# An antibody Fv against the phosphocarrier protein HPr

The histidine on which HPr carries a phosphoryl group in bacterial sugar uptake lay within the site examined here. The target was phosphocarrier protein HPr from Eubacteriales, and the binder was an antibody Fv. All structures and effects on binding were computed rather than measured.

Target sequence: MVKRKVVVVAKAGLHARPANLLTKEAQHFHSSVEISVGGSLYNAKSLIGILAAGVDCGTEIEVVCDGTDEKEACEAVTNLITGGMGE

Starting design: VH: QVQLQESGPGLVKPSETLSLTCTVSGFSVSYGSIHWVRQAPGKGLEWLGVIFSIGIPLYNTPFTSRLTISVDTSKNQFSLKLSSVTAADTAVYYCARQKNQGLKHWGQGTLVTVSS VL: EIVLTQSPDFQSVTPKEKVTITCRASQSVGNGVHWYQQKPDQSPKLLIKHGKQLVSGIPSRFSGSGSGTDFTLTINSLEAEDAATYYCQQGFGPLWTFGQGTKLEIK

Predicted structure:
């Protein structure tokens, strides 16, 4: 299991198009991929899960990956988030 | 500043459809979710459902057959329709904006009375 | 459905006293409990998010604690304007729920 804290910099937060991009990226990996918001875990492979987390721009979250490709998943997902998710 | 305002008829007849509008300002409808919550007179808060920023609604289980939540992004308006109402649907209805997992901004609420 | 049960339903309190309100979830919700204050004829107001995070602009006499299934809202040194009904709400599940409410009155 690998964990990494990141700040969401996308203007839309994890809503709309950023939520779609995050979900698609997480789905590339075999490992479970979750985001922790306020100590609650949300499945990053679920678009509804990400939207329900309600993450706004500037929020610190933790990316949690667990599985055979956990290091690759965590790196890819955190890079997407810190890169602004196309915004 | 974020503002939300509920509007609609104050009186609805039993078996008809309750129809409400939530007009919003001060934020983009693409950046957040709007929830509907009601409160029967003298009672607690009851969560009805949400519409996510991509226009997908999610309804509380008792309301899945009667409730429709929608958005008109060109008008910055959200709508609630509740069909086949009874006296049990008499309540103050709120729309509220989600920030993270909490409801940070609330409208003032509008009372809807279901009576013959 | 995740049921939130508050205790007590009602409490009569004296100014300057410490007040504690509890919220118990029927299953673990992590830190996903939020607290609201509702004064008569007003909309609810968010006080505490994620179990313990004080919302900007809320007086420091309010605090929250707990995780999992047991959560507490504390008002240190109650003031008269704190007379209200208090609700907990869980946002962990996709379907949200509120507690039944705790009404505080001033003696």

Numbering is sequential along each chain and follows no antibody scheme. Binder residues are marked VH or VL, and unmarked residues belong to HPr. Each variant was compared with its parent, the best design up to that point.

In the starting model, VH F52 and VH I54 of CDR-H2 covered a hydrophobic patch formed by A16, L47, I48, L51 and A52, while VH Y31 of CDR-H1 rested on K11 and A12. CDR-H3 met Y42, A52, G54 and D56. The VL loops faced the stretch from G38 to Y42, where a loop runs into a strand.

## The VL loops and the S40–Y42 strand

VL G30→L, in CDR-L1, was predicted to be harmless but no improvement, and was not kept. The glycine had only grazed G39 and S40, whereas the leucine lay against L41. Hydrogen bonds from VL N31 to the G38 backbone and from the VL G91 backbone to Y42 disappeared, which may have offset the added hydrophobic contact.

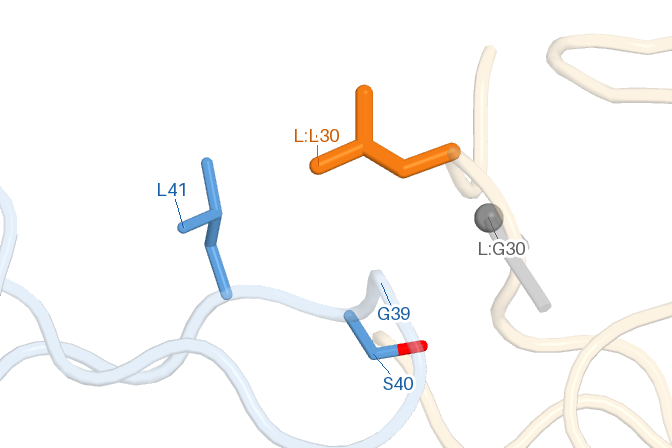
VL G30→L beside G39, S40 and L41, with the old residue in gray, the new side chain in orange and target residues in blue. Throughout, dashed lines are the polar contacts of just the one model drawn; only those that persist from model to model count as bonds in the text.

VL G30→Q was predicted to stabilize the complex greatly, and this variant became the parent. The glutamine packed against S40 and hydrogen-bonded to the L41 backbone. Nearby, the VL N31 backbone gained a bond to S40 and VL F92 settled against Y42, although the bond between VL G91 and Y42 was lost. Exposed strand backbone offers polar partners that an amide can satisfy and a leucine side chain cannot, which plausibly explains the difference.

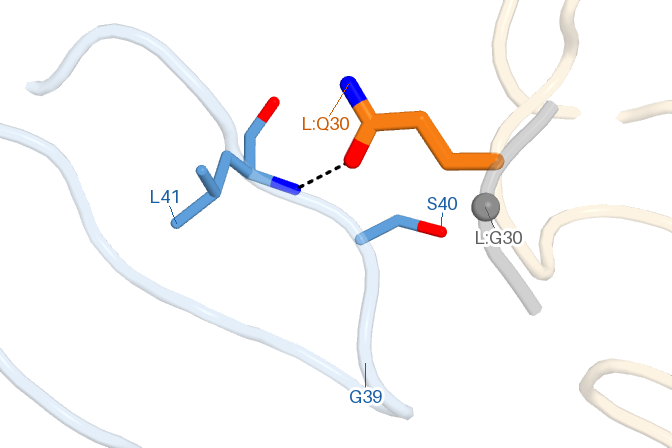
VL G30→Q with target residues G39, S40 and L41.

The calculation strongly disfavored VL F92→N in CDR-L3, so the phenylalanine stayed. Its ring had covered S40 and Y42, while the smaller asparagine hardly reached S40. VL N31 gained a hydrogen bond to S40, but VH N100 lost its bonds to T59 and the D56 backbone, and VH Q101 left A53. The cost therefore seemed to extend into CDR-H3.

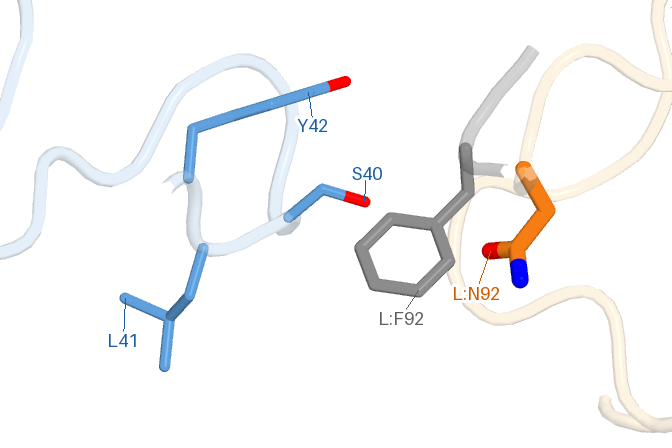
VL F92→N with target residues S40, L41 and Y42.

VL Q30→S was computed to be highly unfavorable and was discarded. Serine hydrogen-bonded to the G39 backbone in place of the glutamine's contacts with S40 and L41. The VL N31 backbone bond to S40 and the packing of VL F92 against Y42 also vanished. Polarity alone was apparently insufficient without the length to reach L41.

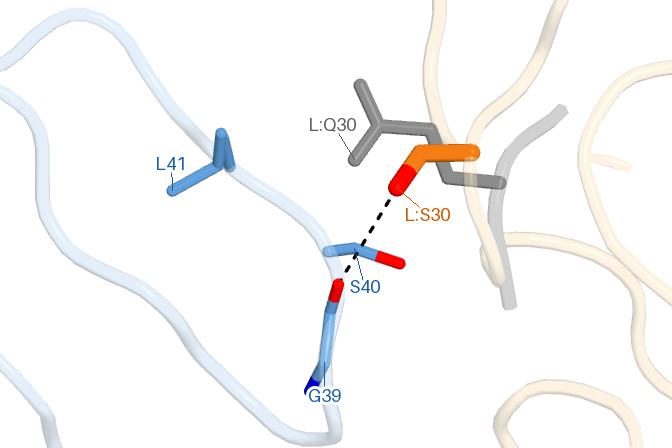
VL Q30→S beside G39, S40 and L41 of HPr.

## CDR-L1 and the VH loops

Together, VH N100→L in CDR-H3 and VL Q30→N were predicted to destabilize the complex severely, and neither was retained. The leucine preserved a backbone-to-backbone bond with G54 but had no polar side chain to bond with T59 or the D56 backbone. The asparagine, one methylene shorter than glutamine, merely brushed G39, S40 and L41. VL N31 and VL F92 lost contacts as well, although VH S53 gained one with H15. Either substitution, or both, could have caused the decline.

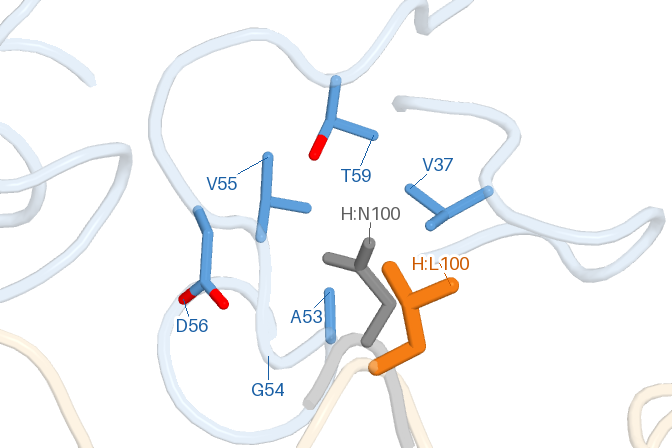
VH N100→L with nearby target residues, including G54, D56 and T59.

The pairing of VH S53→F in CDR-H2 with VL G32→P in CDR-L1 was predicted to be very harmful and was dropped. In the parent, VH S53 hydrogen-bonded to the A16 backbone and VL G32 lay just within reach of S40. The variant could not be placed reliably on HPr, so its contacts were unknown. A bulky ring might crowd the A16 loop, and proline restricts the backbone and removes its amide hydrogen, but neither effect was isolated.

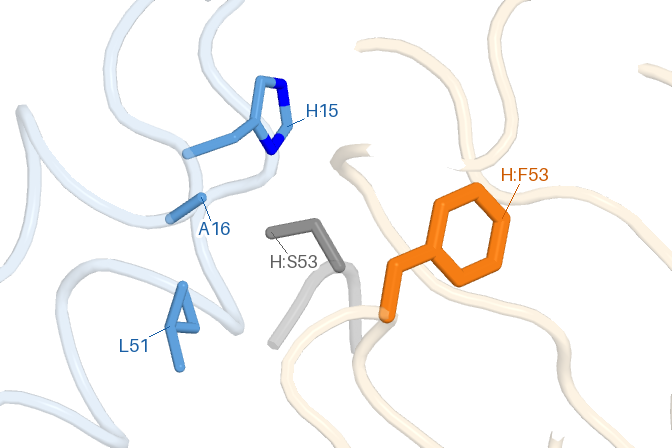
VH S53→F with target residues H15, A16 and L51.

VH G32→S in CDR-H1, combined with VL G32→A, was favored by the calculation, and both were carried forward. The VH glycine had skimmed H15, and the serine made no persistent contact with HPr. The VL alanine turned a marginal contact with S40 into a hydrogen bond from its own backbone, while VL F92 ceased to rest on S40. Replacing glycines can reduce loop flexibility, which may have helped, but the gain could not be assigned to either substitution alone.

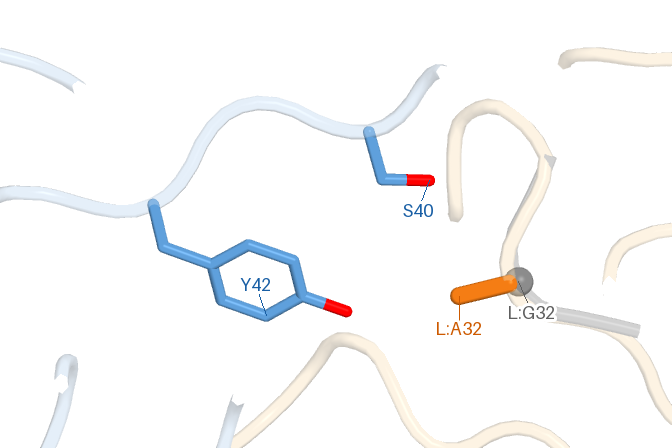
VL G32→A beside S40 and Y42 of HPr.

## CDR-L3 and CDR-H3 around Y42

VL F92→Y was computed to be neutral, leaving the parent in place. Tyrosine leaned on Y42 as phenylalanine had, and its added hydroxyl found no hydrogen-bond partner on the target.

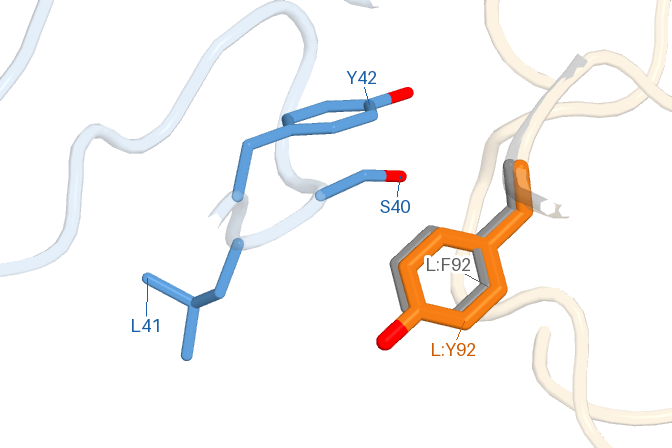
VL F92→Y with target residues S40, L41 and Y42.

Predicted stability was essentially unchanged by VH Q101→N, which was not adopted. The glutamine had hydrogen-bonded to Y42 and packed against Y42 and A53. The shorter amide gave up Y42, stayed against A53 and bonded to the backbone of A52 and A53, apparently an even exchange.

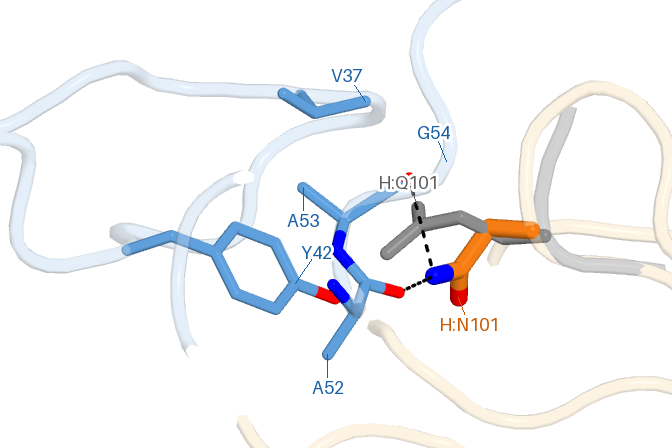
VH Q101→N with nearby target residues, including Y42, A52 and A53.

VL F92→K was predicted to be helpful and entered the parent. Aromatic packing against Y42 gave way to a hydrogen bond with the L41 backbone, while VL N31 lost a bond to the G39 backbone. Lysine carries a donor at the end of a long, flexible chain, well suited to an exposed carbonyl. Considered alongside phenylalanine, tyrosine and asparagine, it suggested that reaching the strand mattered more here than having a ring.

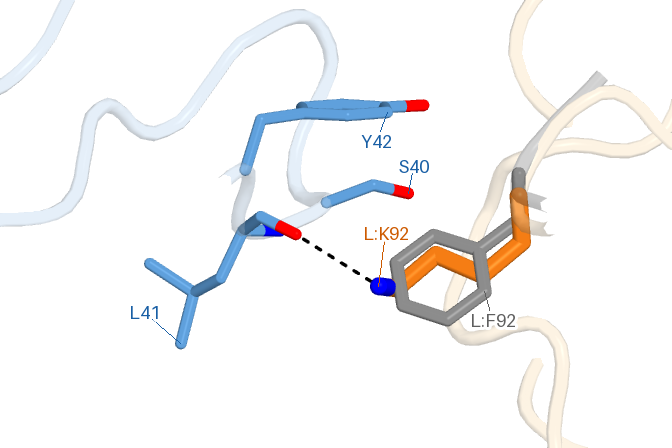
VL F92→K beside S40, L41 and Y42 of HPr.

## The VH loops at the helical patch

The calculation neither favored nor disfavored VH S53→G, and the serine remained. It had touched H15 and bonded to the A16 backbone, whereas glycine held no lasting contact. VH F52 also withdrew from I48 and VH I54 from L47, and VH Q98 lost its bond to the A52 backbone. The contacts did not explain why these losses were tolerated.

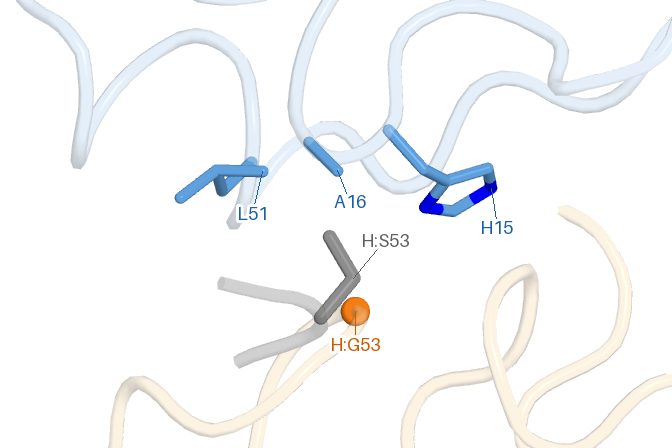
VH S53→G with target residues H15, A16 and L51.

A variant carrying VH F52→V and VH N100→Y was predicted to destabilize the complex and was set aside. Phenylalanine had spanned I48, L51 and A52, but valine reached only L51, with VH I56 taking up contact with I48. The tyrosine lost the asparagine's bonds to the G54 and D56 backbones and only grazed D56, and VH Q101 no longer bonded to Y42. Reduced hydrophobic cover and lost polar contacts were both plausible causes.

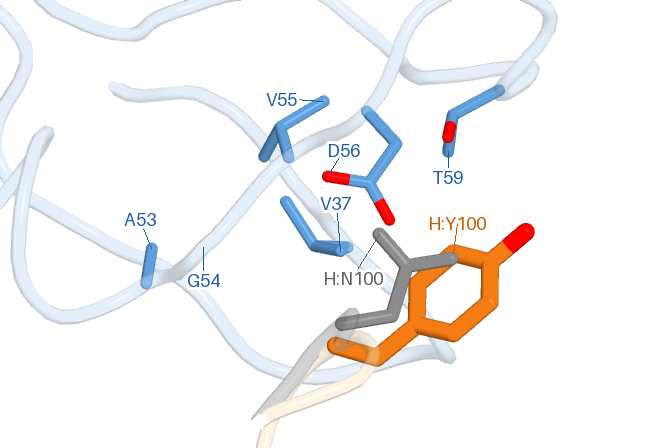
VH N100→Y with nearby target residues, including G54, V55 and D56.

## From the G38 loop across to L51

VL N31→L, in CDR-L1, made no appreciable difference to computed stability and was not retained. Leucine could not reproduce the hydrogen bond to the G38 backbone, but it still lay against G39 and bonded to S40 through its own backbone. The side-chain amide thus appeared dispensable.

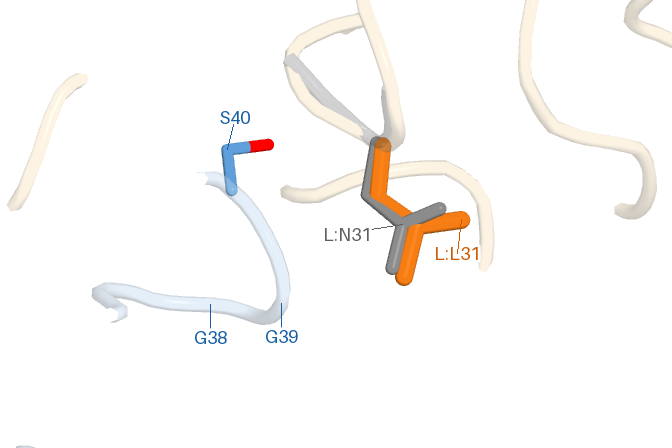
VL N31→L beside G38, G39 and S40 of HPr.

VH Q101→N, now in the parent containing VL K92, was again predicted to be neutral and was not kept. A hydrogen bond to the A52 backbone replaced the glutamine's contacts with Y42 and A53. Amides of either length seemed able to find a partner here.

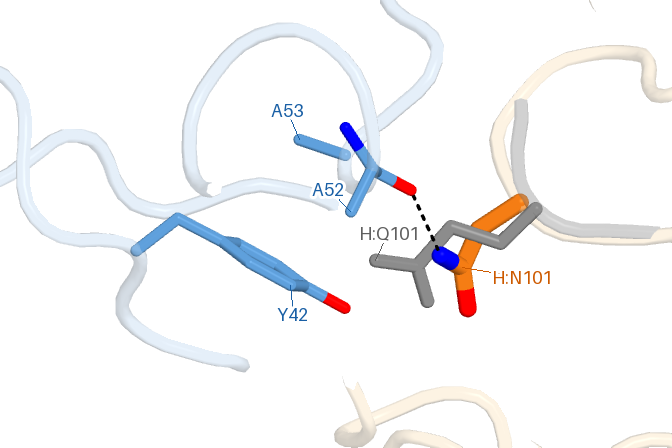
VH Q101→N with target residues Y42, A52 and A53.

VH F52→L was predicted to be harmless, without displacing the parent. Leucine still covered L51 and A52 but missed I48. VH Q101 shifted from Y42 to V37 and the G54 backbone, while VH N100 lost its bond with G54. A sizeable aliphatic side chain appeared adequate for this nonpolar surface.

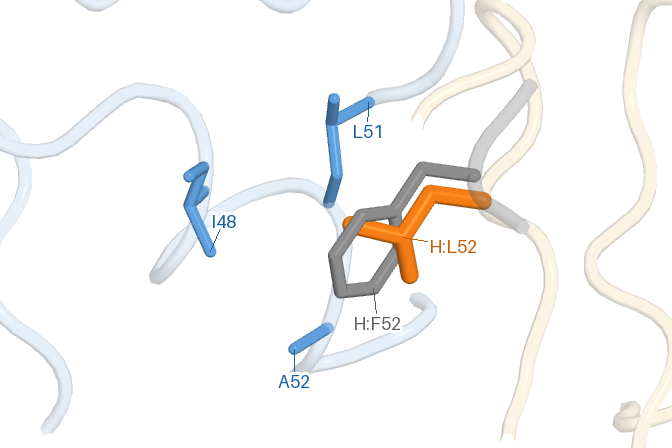
VH F52→L beside I48, L51 and A52 of HPr.

## The whole interface

The best design carried VH G32→S, VL G30→Q, VL G32→A and VL F92→K. It was predicted to form a much more stable complex than the starting design, and its interface was modelled with confidence.

Final design: VH: QVQLQESGPGLVKPSETLSLTCTVSGFSVSYSSIHWVRQAPGKGLEWLGVIFSIGIPLYNTPFTSRLTISVDTSKNQFSLKLSSVTAADTAVYYCARQKNQGLKHWGQGTLVTVSS VL: EIVLTQSPDFQSVTPKEKVTITCRASQSVQNAVHWYQQKPDQSPKLLIKHGKQLVSGIPSRFSGSGSGTDFTLTINSLEAEDAATYYCQQGKGPLWTFGQGTKLEIK

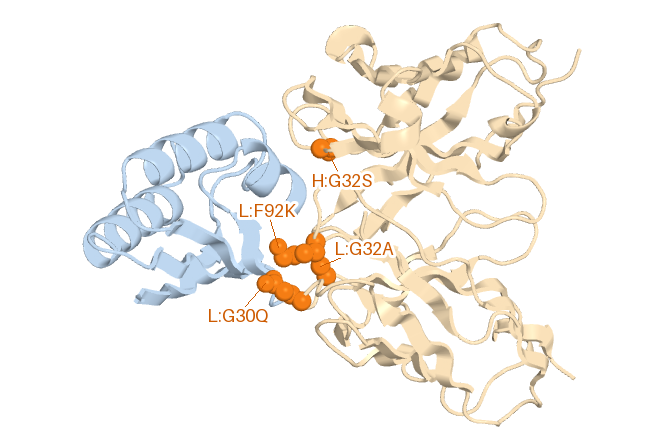
The final complex, with HPr in pale blue, the Fv in pale orange and the side chains that differ from the start as orange spheres.

The predictions favored long polar side chains that reached the L41 backbone: glutamine at VL 30 and lysine at VL 92. They also favored serine at VH 32 and alanine at VL 32, tested only as a pair, over glycines. The helical patch was covered by VH I54, which was never varied, and by a large hydrophobic residue at VH 52, where phenylalanine or leucine served. CDR-H3 supplied hydrogen bonds through VH Q98, VH N100 and either amide at VH 101, while VH 53 tolerated glycine and VL 31 tolerated leucine.

The calculations argued most clearly against shortening the side chains that met the strand, as with serine at VL 30 or asparagine at VL 92. Asparagine at VL 30, proline at VL 32, valine at VH 52, phenylalanine at VH 53, and leucine or tyrosine at VH 100 appeared only in disfavored pairs, and so warranted caution without being individually ruled out.